User: An exposed phenylalanine sits amid a helical patch on my target, the flagellar biosynthesis regulatory protein FlaF from Rhodobacterales.

Target: MTMQNLARTAYSQPLAPSRSPRSLEYDLLARASQCLRLGWEHRSSNFASLARALQDNNALWATLAADVAEQGNGLPAPLRANLFYLYEFTQHHSRRVLSGDAGVDVLIDINTSVMRGLRGEPGGCG

Starting nanobody: QLQLVESGGGLVQAGGSMRLSCAASGFVRILIMGWHRQAPGKQRELVAKINEDFPKYDDSVKGRFTISRDNTKNTVYLQMNSLKVEDTAVYYCAALYLSGGVFYMYWGQGTQVTVSS

Backbone model:
């Protein structure tokens, strides 16, 4: 399922009563993270899958960054600033992964951290 | 825990140079480091940041300031050349880092840079 189709499905079908708009963003980040992990694991035999996972993750982050920029005075300043920095980091780091200079684990950690924030979880201690 | 230790501020004549340092201690994944400044009566503004090995600068300092990062010491430097009175401000080191699955923005205490005419 493409990201466009997933978003269209969420808007054209009633959401489950226990779901929120943040639940869709959570699911998209979770799927992007899974694709990054699988693409990384199979990169020697299927590099194209890794490249696609990176491209899709970047597209998701571009959407998240655009949404923050469109929301006016109601956004918490620390969240807005962090999301834009994370978008910039993700974009640059993906180029390093494609060049063979880095792995995907930090990208997955970034997505996981935002997912925790979408659920309203405070900074977790293990 | 992350700590940021800033050094290198002080008084300098216009046209002079100064180098700021910010050392990060603690074993955390630091994603972006940078410098912001706040002049009296003004809002804090970005001066320069470095995203791993990729620097970005505010237009007011391009060509005069250079940010660099020493990954072996987890230290960021700001080389400031051709200083102007307008560069007078408190300079803050900032780091975006990941610890325990949560992102933090941590700010240093600030160091005064004063450029005299």
């Amino acid at each position: 399922m493409t990201m466009q189709n997933l978003a269209r499905t969420a808007y054209s079908q009633p959401l489950a009563p226990s779901r929120s708009p943040r639940s869709l963003e959570y699911d998209l980040l979770a799927r992007a993270s899974q694709c990054l992990r699988l693409g990384w694991e199979h990169r020697s035999s299927n590099f194209a899958s890794l490249a696609r996972a990176l491209q899709d993750n970047n597209a998701l982050w571009a959407t998240l960054a655009a949404d923050v920029a469109e929301q006016g005075n109601g956004l918490p300043a620390p969240l807005r600033a962090n999301l834009f920095y994370l978008y910039e980091f993700t974009q640059h780091h993906s180029r390093r992964v494609l060049s063979g200079d880095a792995g995907v684990d930090v990208l997955i950690d970034i997505n996981t951290s935002v997912m925790r924030g979408l659920r309203g979880e405070p900074g977790g201690c293990g | 825990q992350l700590q940021l230790v800033e050094s290198g501020g002080g008084l300098v004549q216009a046209g002079g140079s100064m180098r700021l340092s910010c050392a990060a201690s603690g074993f955390v994944r630091i994603l972006i480091m940078g410098w912001h400044r706040q002049a009296p009566g003004k809002q804090r503004e970005l001066v320069a940041k470095i995203n791993e090995d990729f620097p970005k600068y505010d237009d007011s300092v391009k060509g005069r300031f250079t940010i660099s990062r020493d990954n072996t010491k987890n230290t960021v430097y700001l080389q400031m050349n051709s200083l102007k009175v307008e560069d007078t401000a408190v300079y803050y080191c900032a780091a975006l880092y990941l610890s325990g699955g949560v992102f933090y923005m941590y700010w240093g205490q600030g160091t005064q840079v004063t450029v005299s005419s």

How do they meet?

Model: That residue, FlaF's Phe89, lies against the binder's Leu31 and Ile32 in CDR1. CDR2 meets target Glu88, His92 and Arg96, while CDR3 reaches target Leu86 and Ser113. All structures and binding effects here are computed, not measured. Numbering runs sequentially along each chain.

User: Would aspartate in place of Gly101 and glycine in place of Val102, both in CDR3, make binding worse or better?

Model: Better, by prediction. Position 101 trades a backbone hydrogen bond to target Ser113 for contact with target Gly123, which position 102 releases. Binder Phe103 gains target Asn82 and Val114, so the loop may settle more snugly. Both substitutions carry forward.

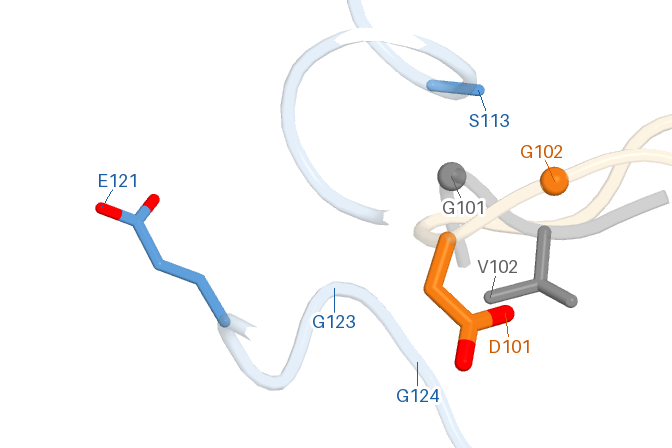
Aspartate in place of Gly101 and glycine in place of Val102 near target Ser113 and Gly123, old binder overlaid on the new pose (old side chains gray, new orange, target blue). In every panel, a dashed line is a polar contact in that particular model; the discussion ignores those that don't recur across predictions.

User: What's the outcome of leucine in place of Phe54, in CDR2?

Model: A predicted improvement, making this the running best. Both side chains rest on target His92, where leucine may fit more comfortably. Binder Gly100 also gains a backbone hydrogen bond to target Arg116.

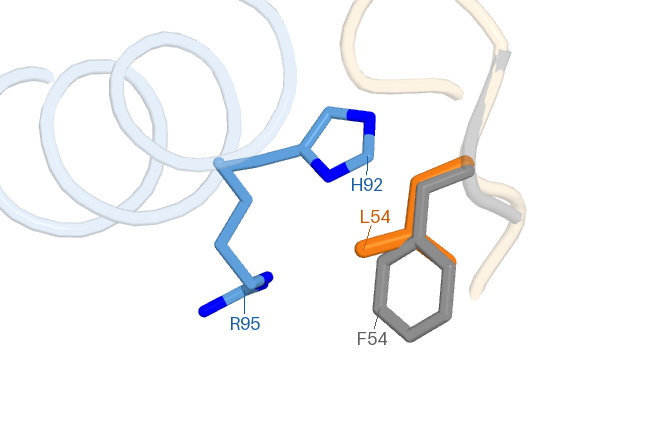
Leucine in place of Phe54, beside target His92 and Arg95.

User: Judge glutamate in place of Tyr97, tyrosine in place of Ser99 and aspartate in place of Gly100: does binding drop?

Model: No, it is predicted to climb, and all three carry forward. In CDR3, Tyr99 gains a backbone hydrogen bond to target Ser113, position 100 loses its bond to target Arg116, and position 97 still lacks a stable contact. No single substitution can take the credit.

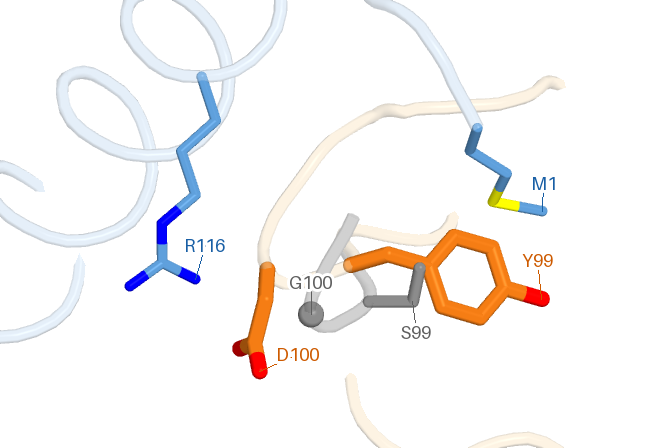
Aspartate in place of Gly100 and tyrosine in place of Ser99, with target Arg116.

User: Would glutamate in place of Lys56, tyrosine in place of Glu97 and serine in place of Tyr99 hurt the binder's grip?

Model: No, the modelled grip improves, giving a new running best. The contacts hardly explain it: CDR2's position 56 swaps a salt bridge with target Glu88 for a like-charge pairing, and position 99 loses its hydrogen bond. Perhaps it helps that binder Leu96 gains target Tyr85 and binder Asp100 makes a backbone bond to target Arg116.

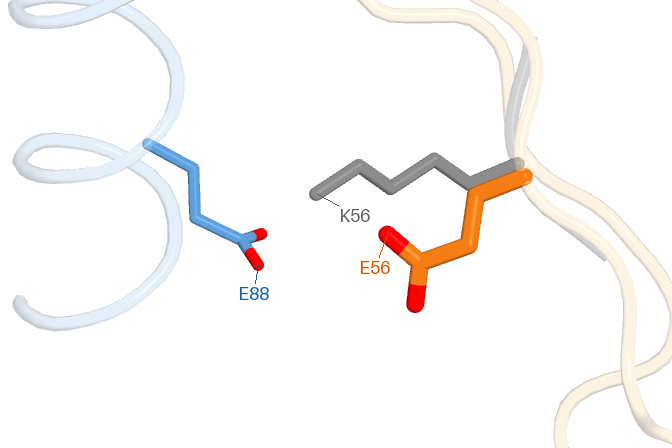
Glutamate in place of Lys56, beside target Glu88.

User: Does binding get worse or better with leucine in place of Phe103?

Model: Worse, the predictions say. The binder's ring nestles among target Leu79, Asn82, Leu83, Leu86 and Val114. Leucine reaches only target Leu86 and Ser113, probably underfilling this largely hydrophobic pocket. Phenylalanine stays.

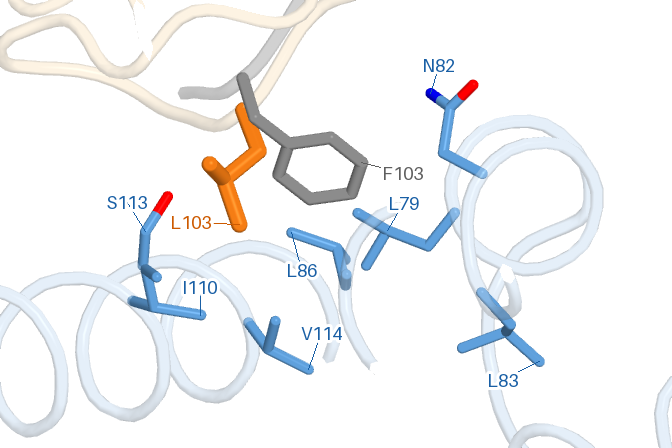
Leucine in place of Phe103, among target Leu79, Leu83, Leu86 and Val114.

User: Would valine in place of Leu54 make this binder worse or better?

Model: Worse in predicted binding, so leucine remains. Valine still touches target His92, but binder Asn51 loses that contact as Glu52 gains it. Leucine may suit the space better than either short valine or bulky phenylalanine.

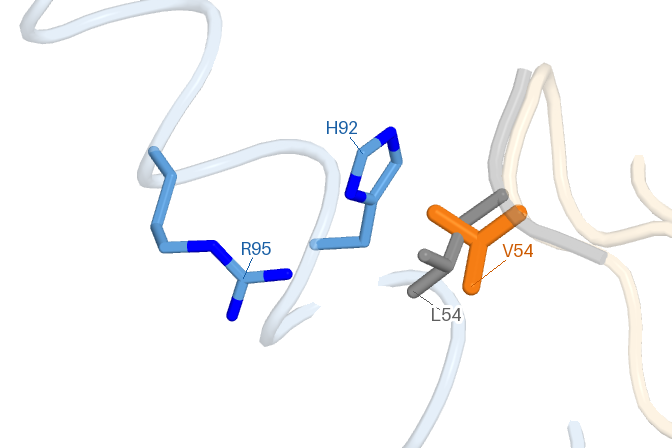
Valine in place of Leu54, beside target His92 and Arg95.

User: What comes of glutamate in place of Ile32 and isoleucine in place of Phe103?

Model: A large predicted reduction, and neither is kept. The pose shifts: binder Glu32 hydrogen-bonds to target Tyr85 but gives up target Phe89, while Ile103 loses much of the pocket. Binder Lys49's salt bridge to target Glu88 also breaks.

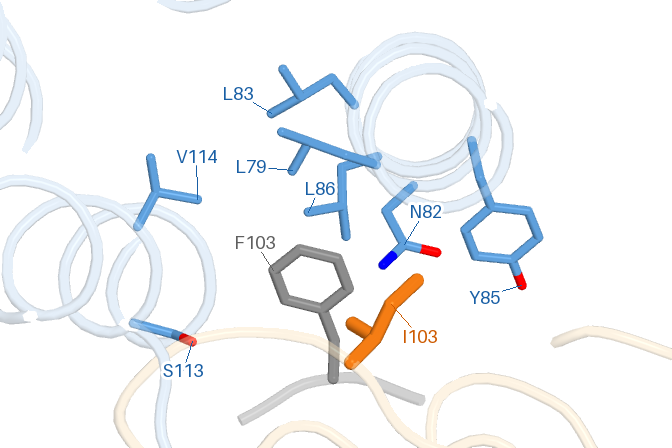
Isoleucine in place of Phe103, near target Asn82, Tyr85 and Leu86.

User: Judge isoleucine in place of Leu31, lysine in place of Gly102 and arginine in place of Tyr104: does binding drop?

Model: Yes, predicted binding drops sharply, and the running best stands. Position 31 keeps target Phe89 but loses target Ile110, while positions 102 and 104 make little contact either way. Leucine's shape may bridge that hydrophobic pair better, though this candidate doesn't isolate it.

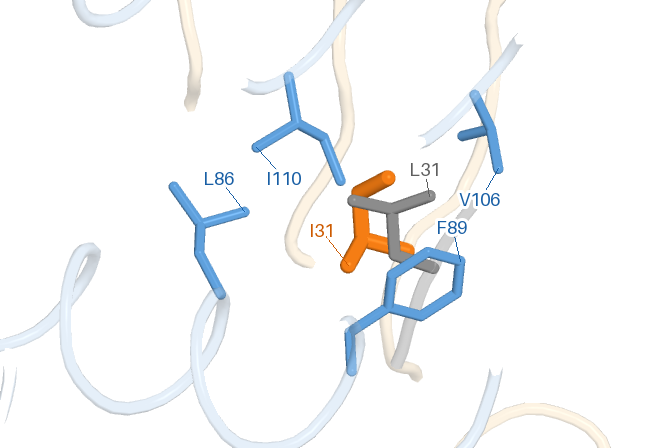
Isoleucine in place of Leu31, near target Phe89 and Ile110.

User: Would tryptophan in place of Arg29, leucine in place of Asn51 and valine in place of Glu52 hurt the grip?

Model: Yes, it is expected to weaken greatly, so none is retained. The binder docks differently, losing salt bridges from Arg29 to target Asp109 and from Glu52 to target Arg96, plus Asn51's hydrogen bond to the backbone of target Glu88. Hydrophobic side chains cannot replace those charge pairs.

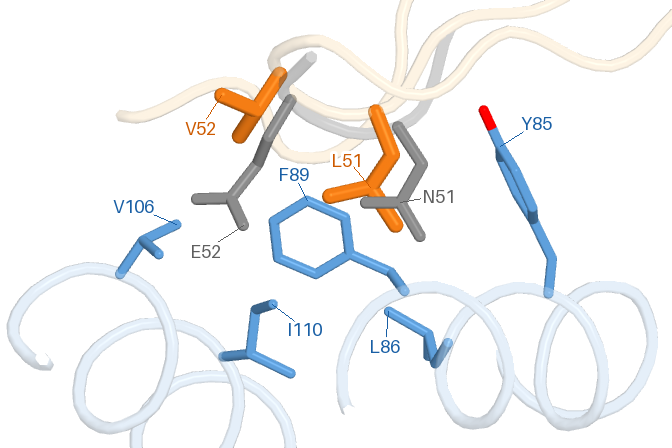
Leucine in place of Asn51 and valine in place of Glu52 near target Tyr85 and Phe89, old binder overlaid on the new pose.

User: Is binding worse or better with tryptophan in place of Leu31 and aspartate in place of Leu54?

Model: Far worse, as computed, and both are dropped. No reliable pose emerges. Tryptophan may crowd target Phe89 and Ile110, and aspartate may lose leucine's fit against target His92.

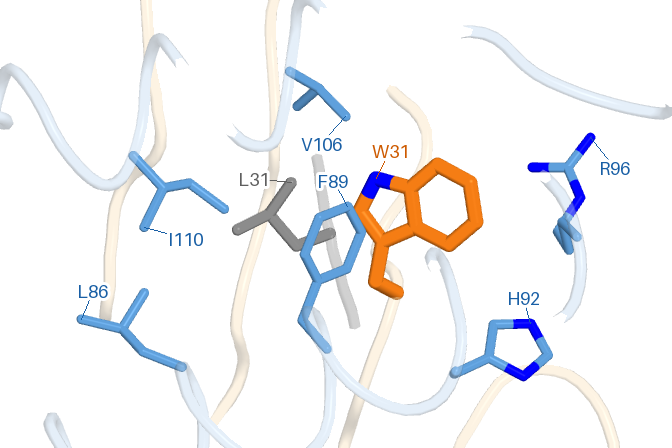
Tryptophan in place of Leu31, with target Phe89 and Ile110.

User: Would leucine in place of Asn51, alone, make binding worse or better?

Model: Neither, by prediction, so asparagine stays. Leucine loses the hydrogen bond to target Glu88 and contact with target His92, but lies against target Glu88 and Phe89. That bond seems dispensable.

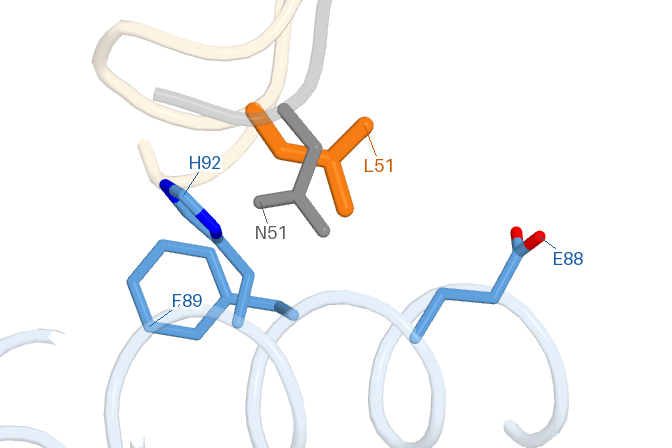
Leucine in place of Asn51, beside target Glu88, Phe89 and His92.

User: What's the outcome of serine in place of Leu31, isoleucine in place of Asp53 and tyrosine in place of Leu96?

Model: A steep computed reduction, leaving the running best unchanged. The pose is uncertain. Plausibly serine offers too little hydrophobic surface, isoleucine forfeits a hydrogen bond to target His92, and tyrosine crowds target Asn82, Tyr85 and Leu86.

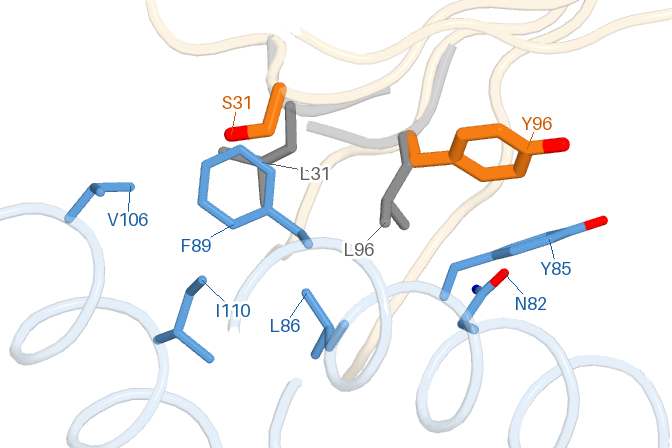
Serine in place of Leu31 and tyrosine in place of Leu96, overlaid on the earlier pose near target Tyr85, Leu86 and Phe89.

User: Judge glutamate in place of Leu31, glutamine in place of Asp100 and isoleucine in place of Asp101: does binding drop?

Model: Yes, modelled binding falls a long way, and the candidate is set aside. Without a dependable pose, the new contacts are unknown, but burying a charge against target Phe89 and Ile110 could be costly.

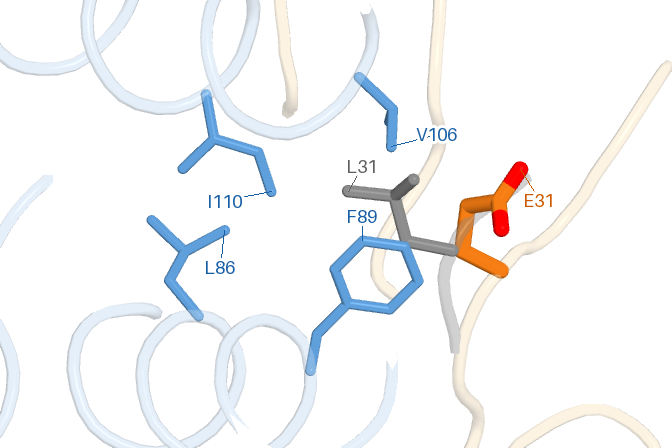
Glutamate in place of Leu31, with target Phe89 and Ile110.

User: Would glutamine in place of Asp100 and arginine in place of Tyr104 hurt the grip?

Model: Yes, predicted binding weakens, so neither stays. Position 100 keeps its backbone bond to target Arg116, and position 104 loses only a glancing touch on target Asn82. Contacts explain little, though the added net positive charge may be unwelcome near that target arginine.

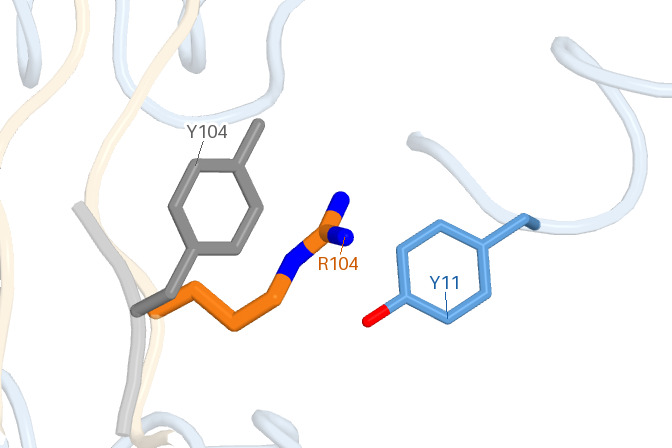
Arginine in place of Tyr104, with target Tyr11.

User: Does binding get worse or better with tryptophan in place of Phe103?

Model: Worse, as modelled, so phenylalanine remains. Tryptophan keeps most pocket contacts but exchanges target Leu79 for Ser113, and binder Leu96 loses target Leu86. Since smaller leucine also fares worse, the pocket seems sized for phenylalanine.

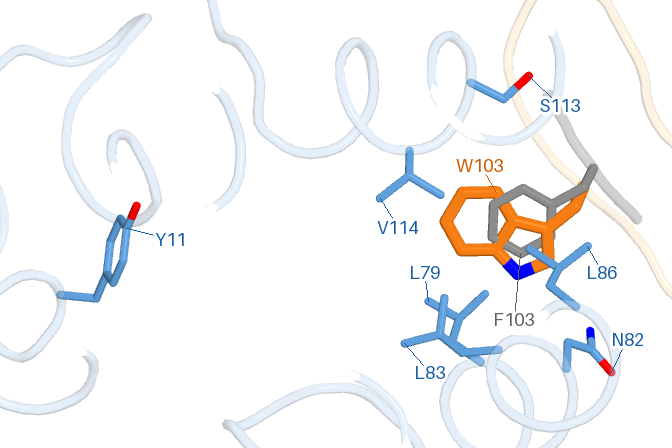
Tryptophan in place of Phe103, among target Leu79, Leu83, Leu86 and Val114.

User: Would isoleucine in place of Leu96, glutamine in place of Gly102 and methionine in place of Tyr104 make binding worse or better?

Model: Worse, by prediction, and none carries forward. Position 96 keeps target Tyr85 but loses target Asn82 and Leu86, perhaps because isoleucine branches nearer the backbone. The other two make no lasting contact but may still contribute.

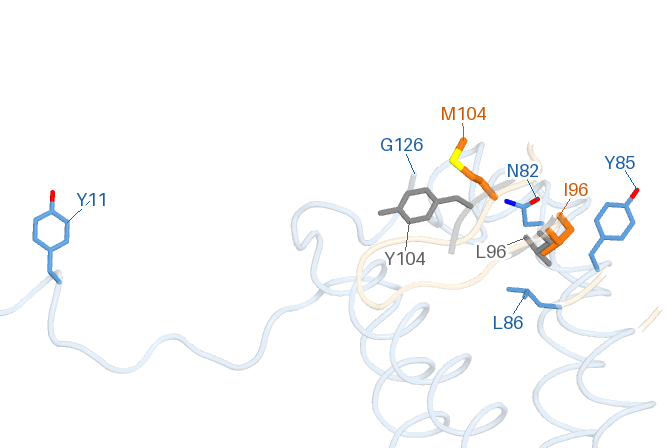
Isoleucine in place of Leu96 and methionine in place of Tyr104, near target Asn82, Tyr85 and Leu86.

User: Which candidate ranks best overall?

Model: The one carrying Leu54, Glu56, Asp100, Asp101 and Gly102. It is predicted to bind far better than the start, with a confidently modelled interface.

Its sequence: QLQLVESGGGLVQAGGSMRLSCAASGFVRILIMGWHRQAPGKQRELVAKINEDLPEYDDSVKGRFTISRDNTKNTVYLQMNSLKVEDTAVYYCAALYLSDDGFYMYWGQGTQVTVSS

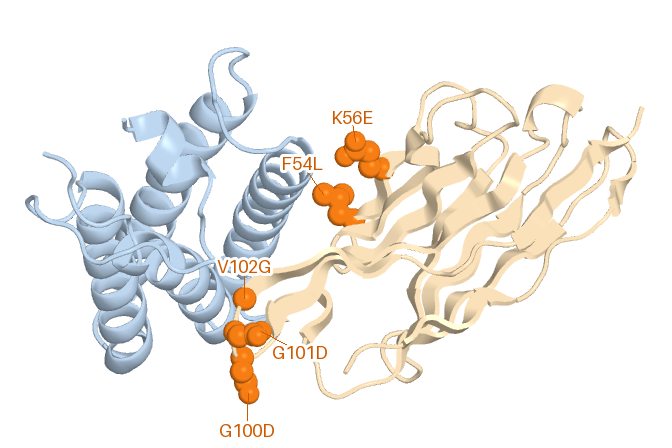
The whole complex, target pale blue and binder pale orange, with side chains that differ from the start as orange spheres.

User: What does this target want from a binder?

Model: The predictions favor a closely fitted hydrophobic core: binder Phe103 in the leucine-lined pocket, Leu96 against target Tyr85 and Leu86, and binder Leu31 and Ile32 around target Phe89. Leucine is the preferred residue tried at binder position 54, against target His92.

Around that core, the favored design pairs binder Arg29, Lys49 and Glu52 with target Asp109, Glu88 and Arg96 respectively, and brings an acidic CDR3 tip near target Arg116. Not every polar contact seems necessary, including those of binder Asn51 and Lys56.

The predictions argue against resizing binder Phe103 or Leu54. Judging only from combined substitutions, they also disfavor replacing binder Leu31, putting charge into the core, or removing the salt bridges of binder Arg29 and Glu52.